# Substitutions in a nanobody against a phage DUF3846 protein

The target was the DUF3846 domain-containing protein of an uncultured Caudovirales phage.

Target sequence: MFQHKAVIIHTNGSKSVVEFNEETEYDVLSGAVGGYIERVTMRNEVDMWVNEEGKLNGLPQNPIATAIWQDSYGNTDVIVGDVIFTCDSDTEGNILGLSEAQIEELLAYNSRLWTMESFVRDSFA

Starting nanobody, numbered sequentially like the target: QVQLQESGGGLVQAGGSLRLSCAASGNTRRIDAWGWYRQAPGKEREFVASIILARSTYYADSVKGRFTISRDNAKNTVYLQMNSLKPEDTAVYYCAVAYTSSIYREEAADYWGQGTQVTVSS

This is the structural model for those sequences.
């Protein structure tokens, strides 16, 4: 019954891999973001799903998701709330799962903001 | 751009059935939500049904158990099967689509059809 994989990145920095199919996809995506979903096109055929009302509802900033966005598009936006990543849709609009390589890249991602804070503390210690 | 064309409306006796269709054309690949709304004379337009992604369906309380929304991805078409029709179902029915899942809110719709009249006689 399991066919596609997605990666959730939480505002606290934890990450998880989850599975979905046509029957479960909306529950998985909406559950991960905690509400109505909005698809955000990323580069490299990856989509990021966010809570459509996240900024209106005051969800906390997601540092890792924001860093991923800003590495792709510059300091043009801030991502809030938990997010979930899938592959881009096929030509018929079906949501595809991430490849193993895409999962590995997302799981290994580090935020430069965390590194800068560590650097400043060590430099003044 | 997305263009929506509704069809299948008409006159039907109470207790009867109709099937509405909404065909989409244009840049349809990333439509995440489809919905039906209706507006009776003198009333505000109201949500009827939605289908989100492949299979997640939602209905207004007034139509649950009588109406069924379904989707044919190959034809870029959404259907509303209306059974056990009542005179209070008389309205212009509108197809709407959205790039987000909140299509139950009228203002979240990105594109609208022109509407098709459904008239249910007693």
């Amino acid at each position: 019954m399991f066919q596609h994989k997605a990666v959730i990145i939480h505002t606290n920095g934890s990450k998880s891999v989850v599975e979905f199919n046509e029957e479960t996809e909306y529950d998985v995506l909406s559950g991960a973001v905690g509400g109505y979903i909005e698809r955000v096109t990323m580069r490299n055929e990856v989509d990021m799903w966010v809570n459509e009302e996240g900024k209106l509802n005051g969800l906390p900033q997601n540092p890792i998701a924001t860093a991923i966005w800003q590495d792709s598009y510059g300091n043009t936006d801030v991502i809030v709330g938990d997010v979930i990543f899938t592959c881009d849709s096929d030509t018929e609009g079906n949501i595809l799962g991430l490849s193993e390589a895409q999962i590995e890249e997302l799981l290994a991602y580090n935020s430069r903001l965390w590194t800068m804070e560590s650097f400043v503390r060590d430099s003044f210690a | 751009q997305v263009q929506l064309q509704e069809s299948g409306g008409g006159l039907v006796q109470a207790g009867g059935s109709l099937r509405l269709s909404c065909a989409a054309s244009g840049n349809t690949r990333r439509i995440d939500a489809w919905g039906w709304y209706r507006q009776a004379p003198g009333k505000e337009r109201e949500f009827v049904a939605s289908i989100i992604l492949a299979r997640s369906t939602y209905y207004a309380d007034s139509v649950k158990g009588r109406f069924t929304i379904s989707r044919d991805n190959a034809k870029n078409t959404v259907y509303l099967q209306m059974n056990s029709l009542k005179p209070e179902d008389t309205a212009v029915y509108y197809c709407a689509v959205a790039y987000t899942s909140s299509i139950y809110r009228e203002e979240a719709a990105d594109y609208w059809g022109q509407g098709t009249q459904v008239t249910v006689s007693s």

All structures and binding effects here are model predictions, not experimental findings.

## R29I/L53F/R55N

In the starting design, the first reference, Arg29 grazed the target's Asp90, Thr91 and Gly93. Leu53 lay against target Glu25, Tyr26, Ile37 and Ile95, and Arg55 formed salt bridges with Glu22 and Glu23. Predicted affinity was far lower, with no reliable pose. Removing two positive charges may have suited this acidic surface poorly.

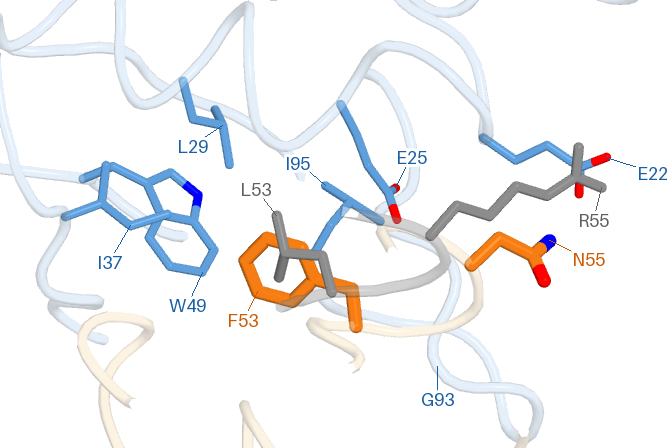
L53F and R55N near target Glu22, Glu25, Ile37 and Ile95, with old side chains gray, new ones orange and target residues blue. The close-ups each come from a single predicted structure, whose polar contacts are dashed; the discussion ignores those that don't recur across predictions.

## R30M/D32N/L53M

Besides Leu53, this variant replaced Arg30, paired with target Asp47 and Asp88, and Asp32, paired with target Arg39. The modelled interaction became much weaker. Its pose was uncertain, but neutral replacements could not have kept those salt bridges.

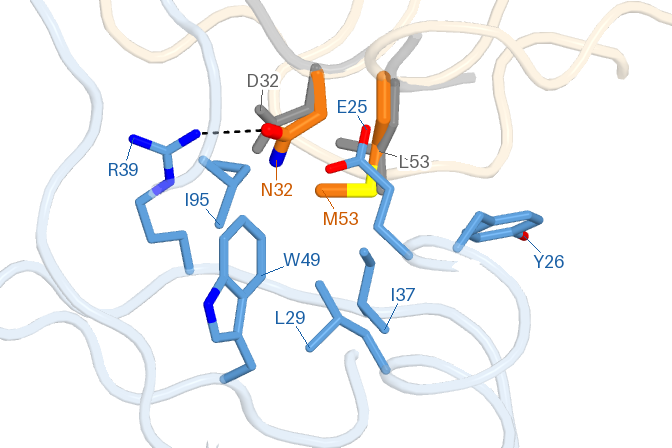
L53M and D32N near target Tyr26, Ile37, Arg39 and Trp49.

## D32I/S56N/Y104D

Asp32 touched target Trp49 as well as Arg39, Ser56 rested on target Tyr26, and Tyr104 hydrogen-bonded to target Tyr36. The predicted effect was positive, and this variant became the reference. Ile32 packed against target Ile37 and Trp49, Asn56 stayed on Tyr26, and Asp104 only brushed Tyr36. Nonpolar packing at 32 may have outweighed the lost salt bridge, although no substitution was tested alone.

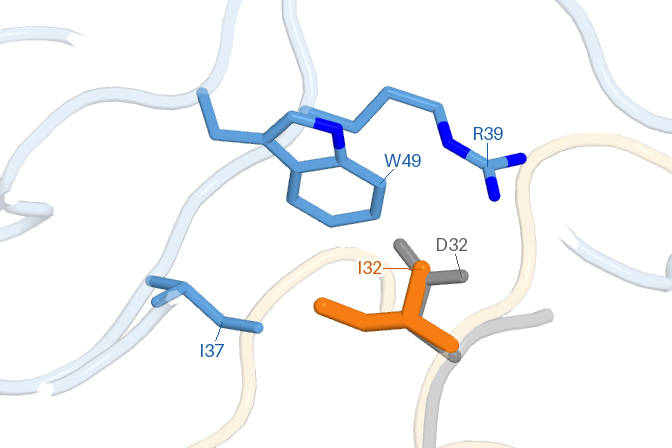
D32I with target Ile37, Arg39 and Trp49.

## L53R/N56I/T100Y

Leu53 and Asn56 both touched target Tyr26, while Thr100 sat against target Glu38 and Glu52. The substitutions were predicted to weaken binding greatly, and no dependable pose emerged. A charge in leucine's partly nonpolar site, or a bulky ring at 100, could have been responsible.

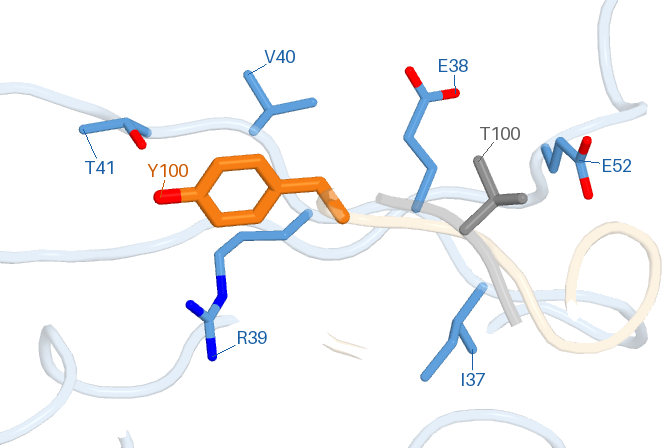
T100Y overlaid on the earlier pose, near target Glu38 and Glu52.

## I32N/S102R

Ile32 lay on target Ile37 and Trp49, and Ser102 touched target Tyr36 and hydrogen-bonded to Glu52. Predicted affinity fell sharply. Asn32 bonded to target Arg39 but left Ile37, Arg102 paired with target Glu53, and binder Ser101 lost its hydrogen bond to target Tyr26. The new polar contacts apparently did not repay these losses.

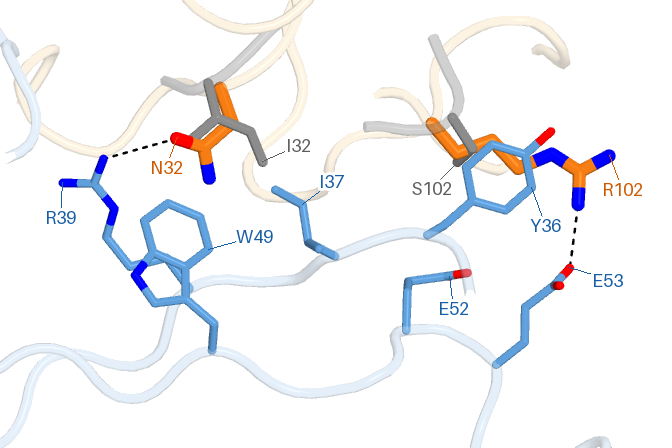
I32N and S102R with target Ile37, Arg39, Trp49 and Glu53.

## I52L/Y99S/T100D

Ile52 contacted target Tyr26, Tyr99 skimmed target Glu38 and Arg39, and Thr100 adjoined target Glu38 and Glu52. The predicted effect was strongly negative. The variant could not be placed confidently, though the two glutamates might have repelled an aspartate at 100.

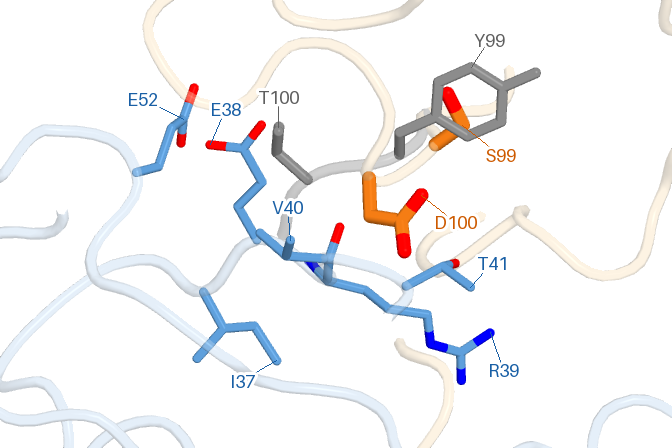
T100D and Y99S overlaid on the earlier pose, near target Glu38, Arg39 and Glu52.

## R55L/T100Y

Arg55 bridged target Glu22 and Glu23, and Thr100 met target Glu38 and Glu52. The modelled interaction got far weaker, leaving the pose in doubt. Lost charge pairing and crowding at 100 were both plausible causes.

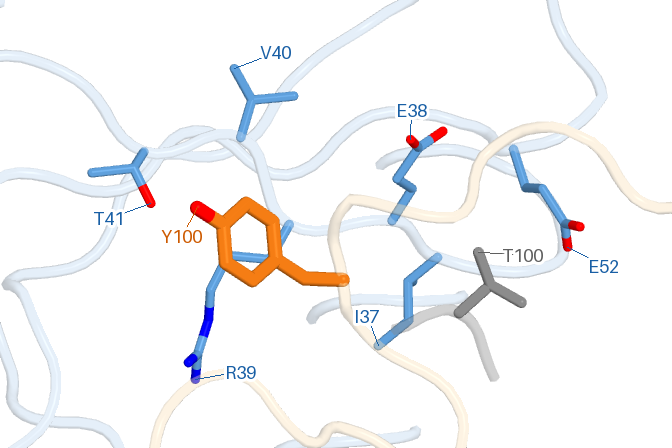
T100Y overlaid on the earlier pose, beside target Glu38 and Glu52.

## N56G/R105G

Asn56 leaned on target Tyr26, while Arg105 touched target Tyr36 and paired with Glu53. Predicted affinity was much lower, without a trustworthy pose. Two glycines would have removed these side-chain contacts and perhaps loosened the loops.

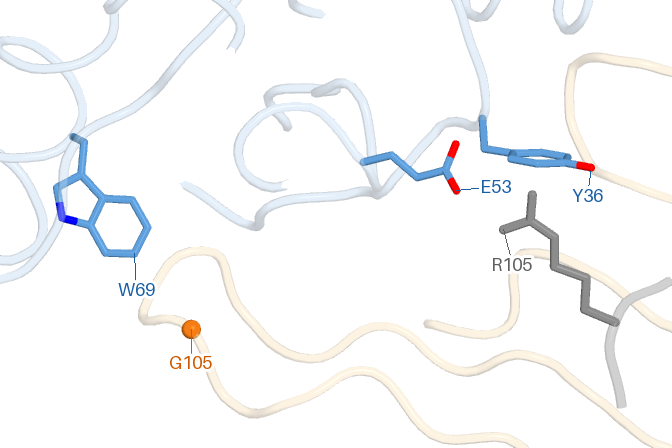
R105G overlaid on the earlier pose, near target Tyr36 and Glu53.

## R29L/I52G

In the reference, Arg29 made a salt bridge with target Asp88 and a backbone hydrogen bond to Arg39, and Ile52 packed against target Tyr26. This pair was predicted to weaken binding severely. No convincing pose was found, but glycine may have left a gap beside Tyr26.

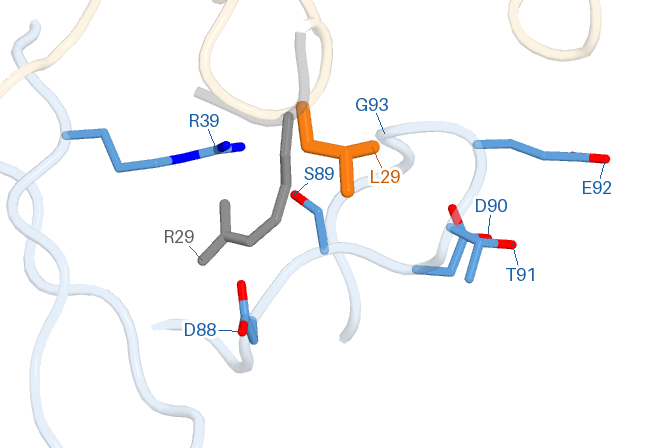
R29L overlaid on the earlier pose, near target Arg39, Asp88 and Thr91.

## I32D/L53F/S102G

Ile32 touched target Ile37 and Trp49, Leu53 met target Glu25, Tyr26 and Ile95, and Ser102 bonded to target Glu52. The predicted effect was large and negative. Asp32 regained target Arg39 at the expense of Ile37, and Gly102 made little contact. Phe53 additionally reached target Leu29, Ile37 and Trp49, yet binder Ala54 and Asn73 lost hydrogen bonds to target Glu25 and Asn94. The larger ring may have displaced its neighbors.

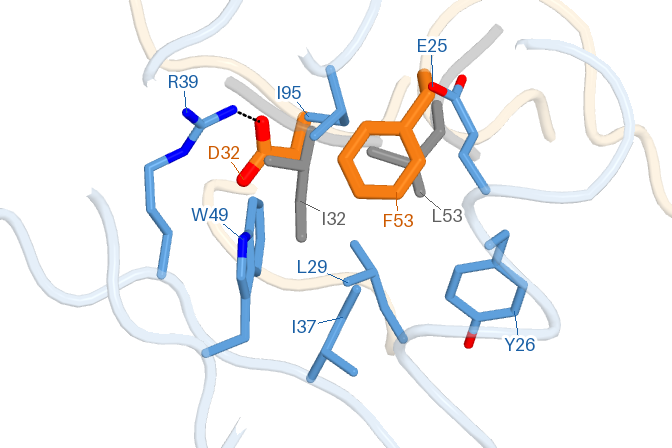
L53F and I32D with target Glu25, Leu29, Ile37, Arg39 and Trp49.

## A33G/S102K

Ala33 had no steady target contact, whereas Ser102 engaged target Tyr36 and Glu52. The modelled interaction got stronger, and both substitutions entered the reference. Lys102 kept the Tyr36 contact and formed salt bridges with target Glu52 and Glu53, while binder Arg105 let go of Tyr36 and Glu53. Binder Tyr58 gained contact with target Tyr26. Lysine's double pairing probably helped, though Gly33, still out of contact, could have altered loop shape.

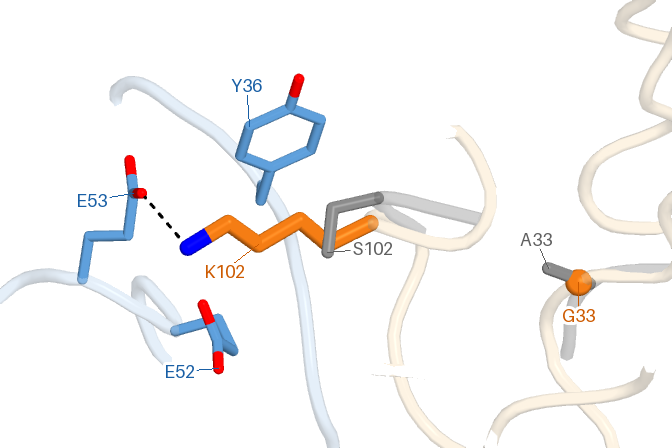
S102K and A33G, with target Tyr36, Glu52 and Glu53.

## Y58N/A109V

Tyr58 rested against target Tyr26, and Ala109 made no lasting contact. Predicted affinity was higher, making this variant the reference. Neither new residue steadily touched the target, so the contacts did not explain the gain.

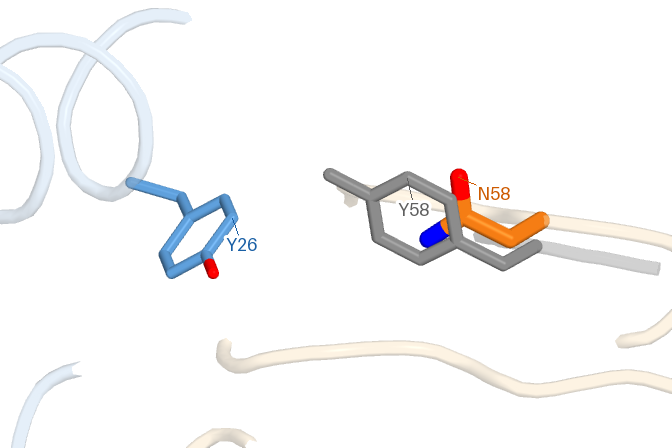
Y58N with target Tyr26.

## R29L/R30A/N56D

Arg29 engaged target Asp88 through Thr91, Arg30 bonded to target Thr41, Asp47 and Asp88, and Asn56 touched target Tyr26. Predicted affinity was essentially unchanged, and the reference was kept. Leu29 packed on target Thr91 and Glu92, Ala30 lost steady contact, and Asp56 stayed on Tyr26, near the like-charged target Asp27. Relieving repulsion between Arg30 and target Arg39 may have offset the lost salt bridges.

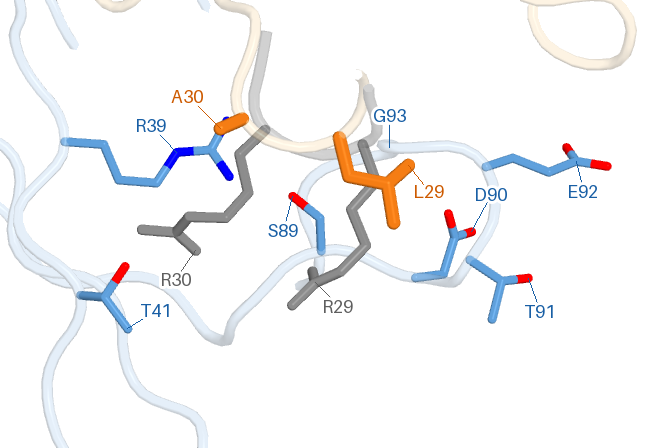
R29L and R30A with target Arg39, Thr41, Thr91 and Glu92.

## T100V/D104Y

Thr100 sat against target Glu38 and Glu52, and Asp104 now hydrogen-bonded to target Tyr36. The variant was predicted to weaken binding. It adopted a different pose, with Val100 on target Pro63, Ile64, Ala67 and Tyr109, and Tyr104 on target Ala108. A less polar CDR3 may have fitted the original site less well.

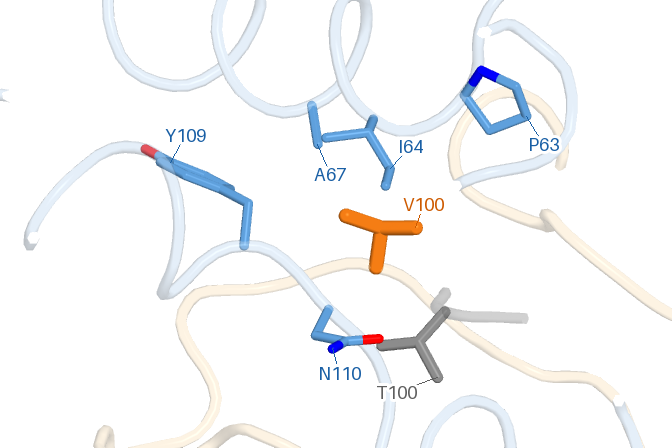
T100V with the old binder overlaid on the new pose, near target Pro63, Ile64, Ala67 and Tyr109.

## R29H/K102L

Arg29 paired with target Asp88, and Lys102 with target Glu52 and Glu53. The modelled interaction weakened greatly. His29 retained only target Thr91, and Leu102 touched Tyr36 and Glu52 without charge pairing. Binder Arg105 recovered Glu53, but Ser101 and Asp104 lost their hydrogen bonds to the target's tyrosines. Since an earlier variant had tolerated losing Arg29, the missing lysine seemed the likelier cause.

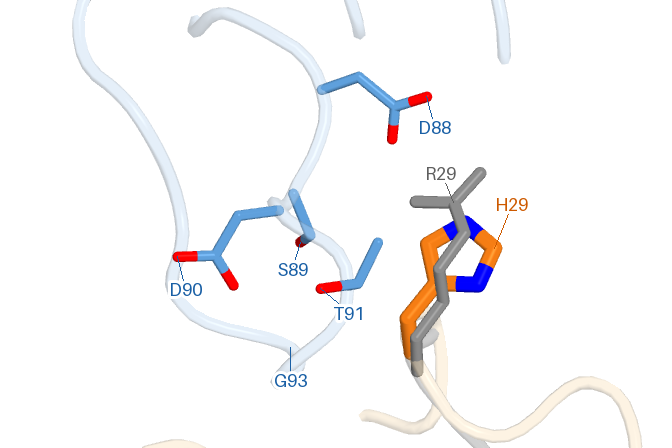
R29H near target Asp88, Asp90 and Thr91.

## I52M/S101M

Ile52 packed against target Tyr26, while Ser101 hydrogen-bonded to that tyrosine and to the backbone of target Ile37. The predicted effect was heavily negative, with no credible pose. Methionine lacked serine's hydroxyl and may have been too large so near the target backbone.

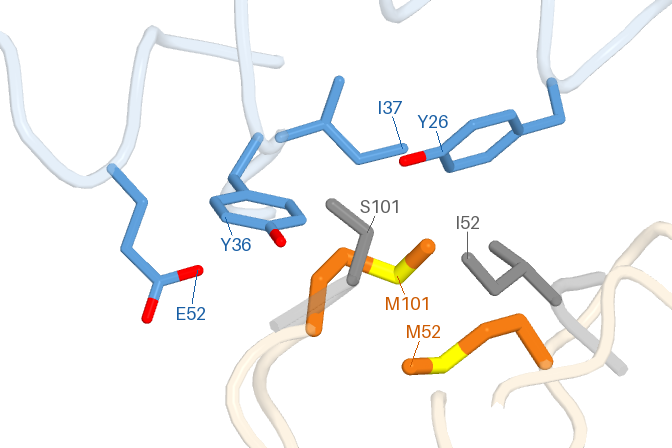
S101M and I52M with target Tyr26 and Ile37.

## What the predictions favored

The best design carried D32I/A33G/S56N/Y58N/S102K/Y104D/A109V. Its predicted affinity was far higher than the starting design's, and its interface was modelled confidently.

Final sequence: QVQLQESGGGLVQAGGSLRLSCAASGNTRRIIGWGWYRQAPGKEREFVASIILARNTNYADSVKGRFTISRDNAKNTVYLQMNSLKPEDTAVYYCAVAYTSKIDREEAVDYWGQGTQVTVSS

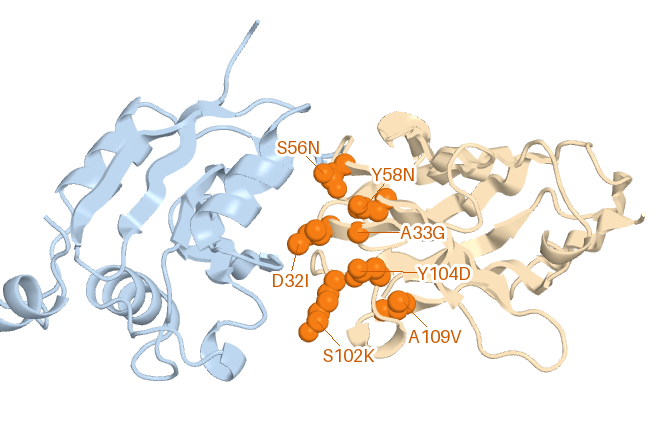
The final complex, with the target pale blue, the binder pale orange and side chains differing from the start as orange spheres.

The predictions favored a nonpolar isoleucine at binder position 32 against target Ile37 and Trp49, and aliphatic Ile52 and Leu53 around target Tyr26. Among charged residues, they favored Lys102 reaching both target Glu52 and Glu53, and Arg55 facing target Glu22 and Glu23. Small hydroxyl-bearing residues suited 100 and 101, where Ser101 held the target backbone, while Asp104 supplied a hydrogen bond to target Tyr36. Binder Arg29 and Arg30 appeared replaceable despite their salt bridges.

The changes to avoid, by these predictions, were polar residues at 32, larger side chains at 53, 100 or 101, an acid at 100, and loss of positive charge at 55 or 102. Because substitutions always came in groups, each preference remained an inference.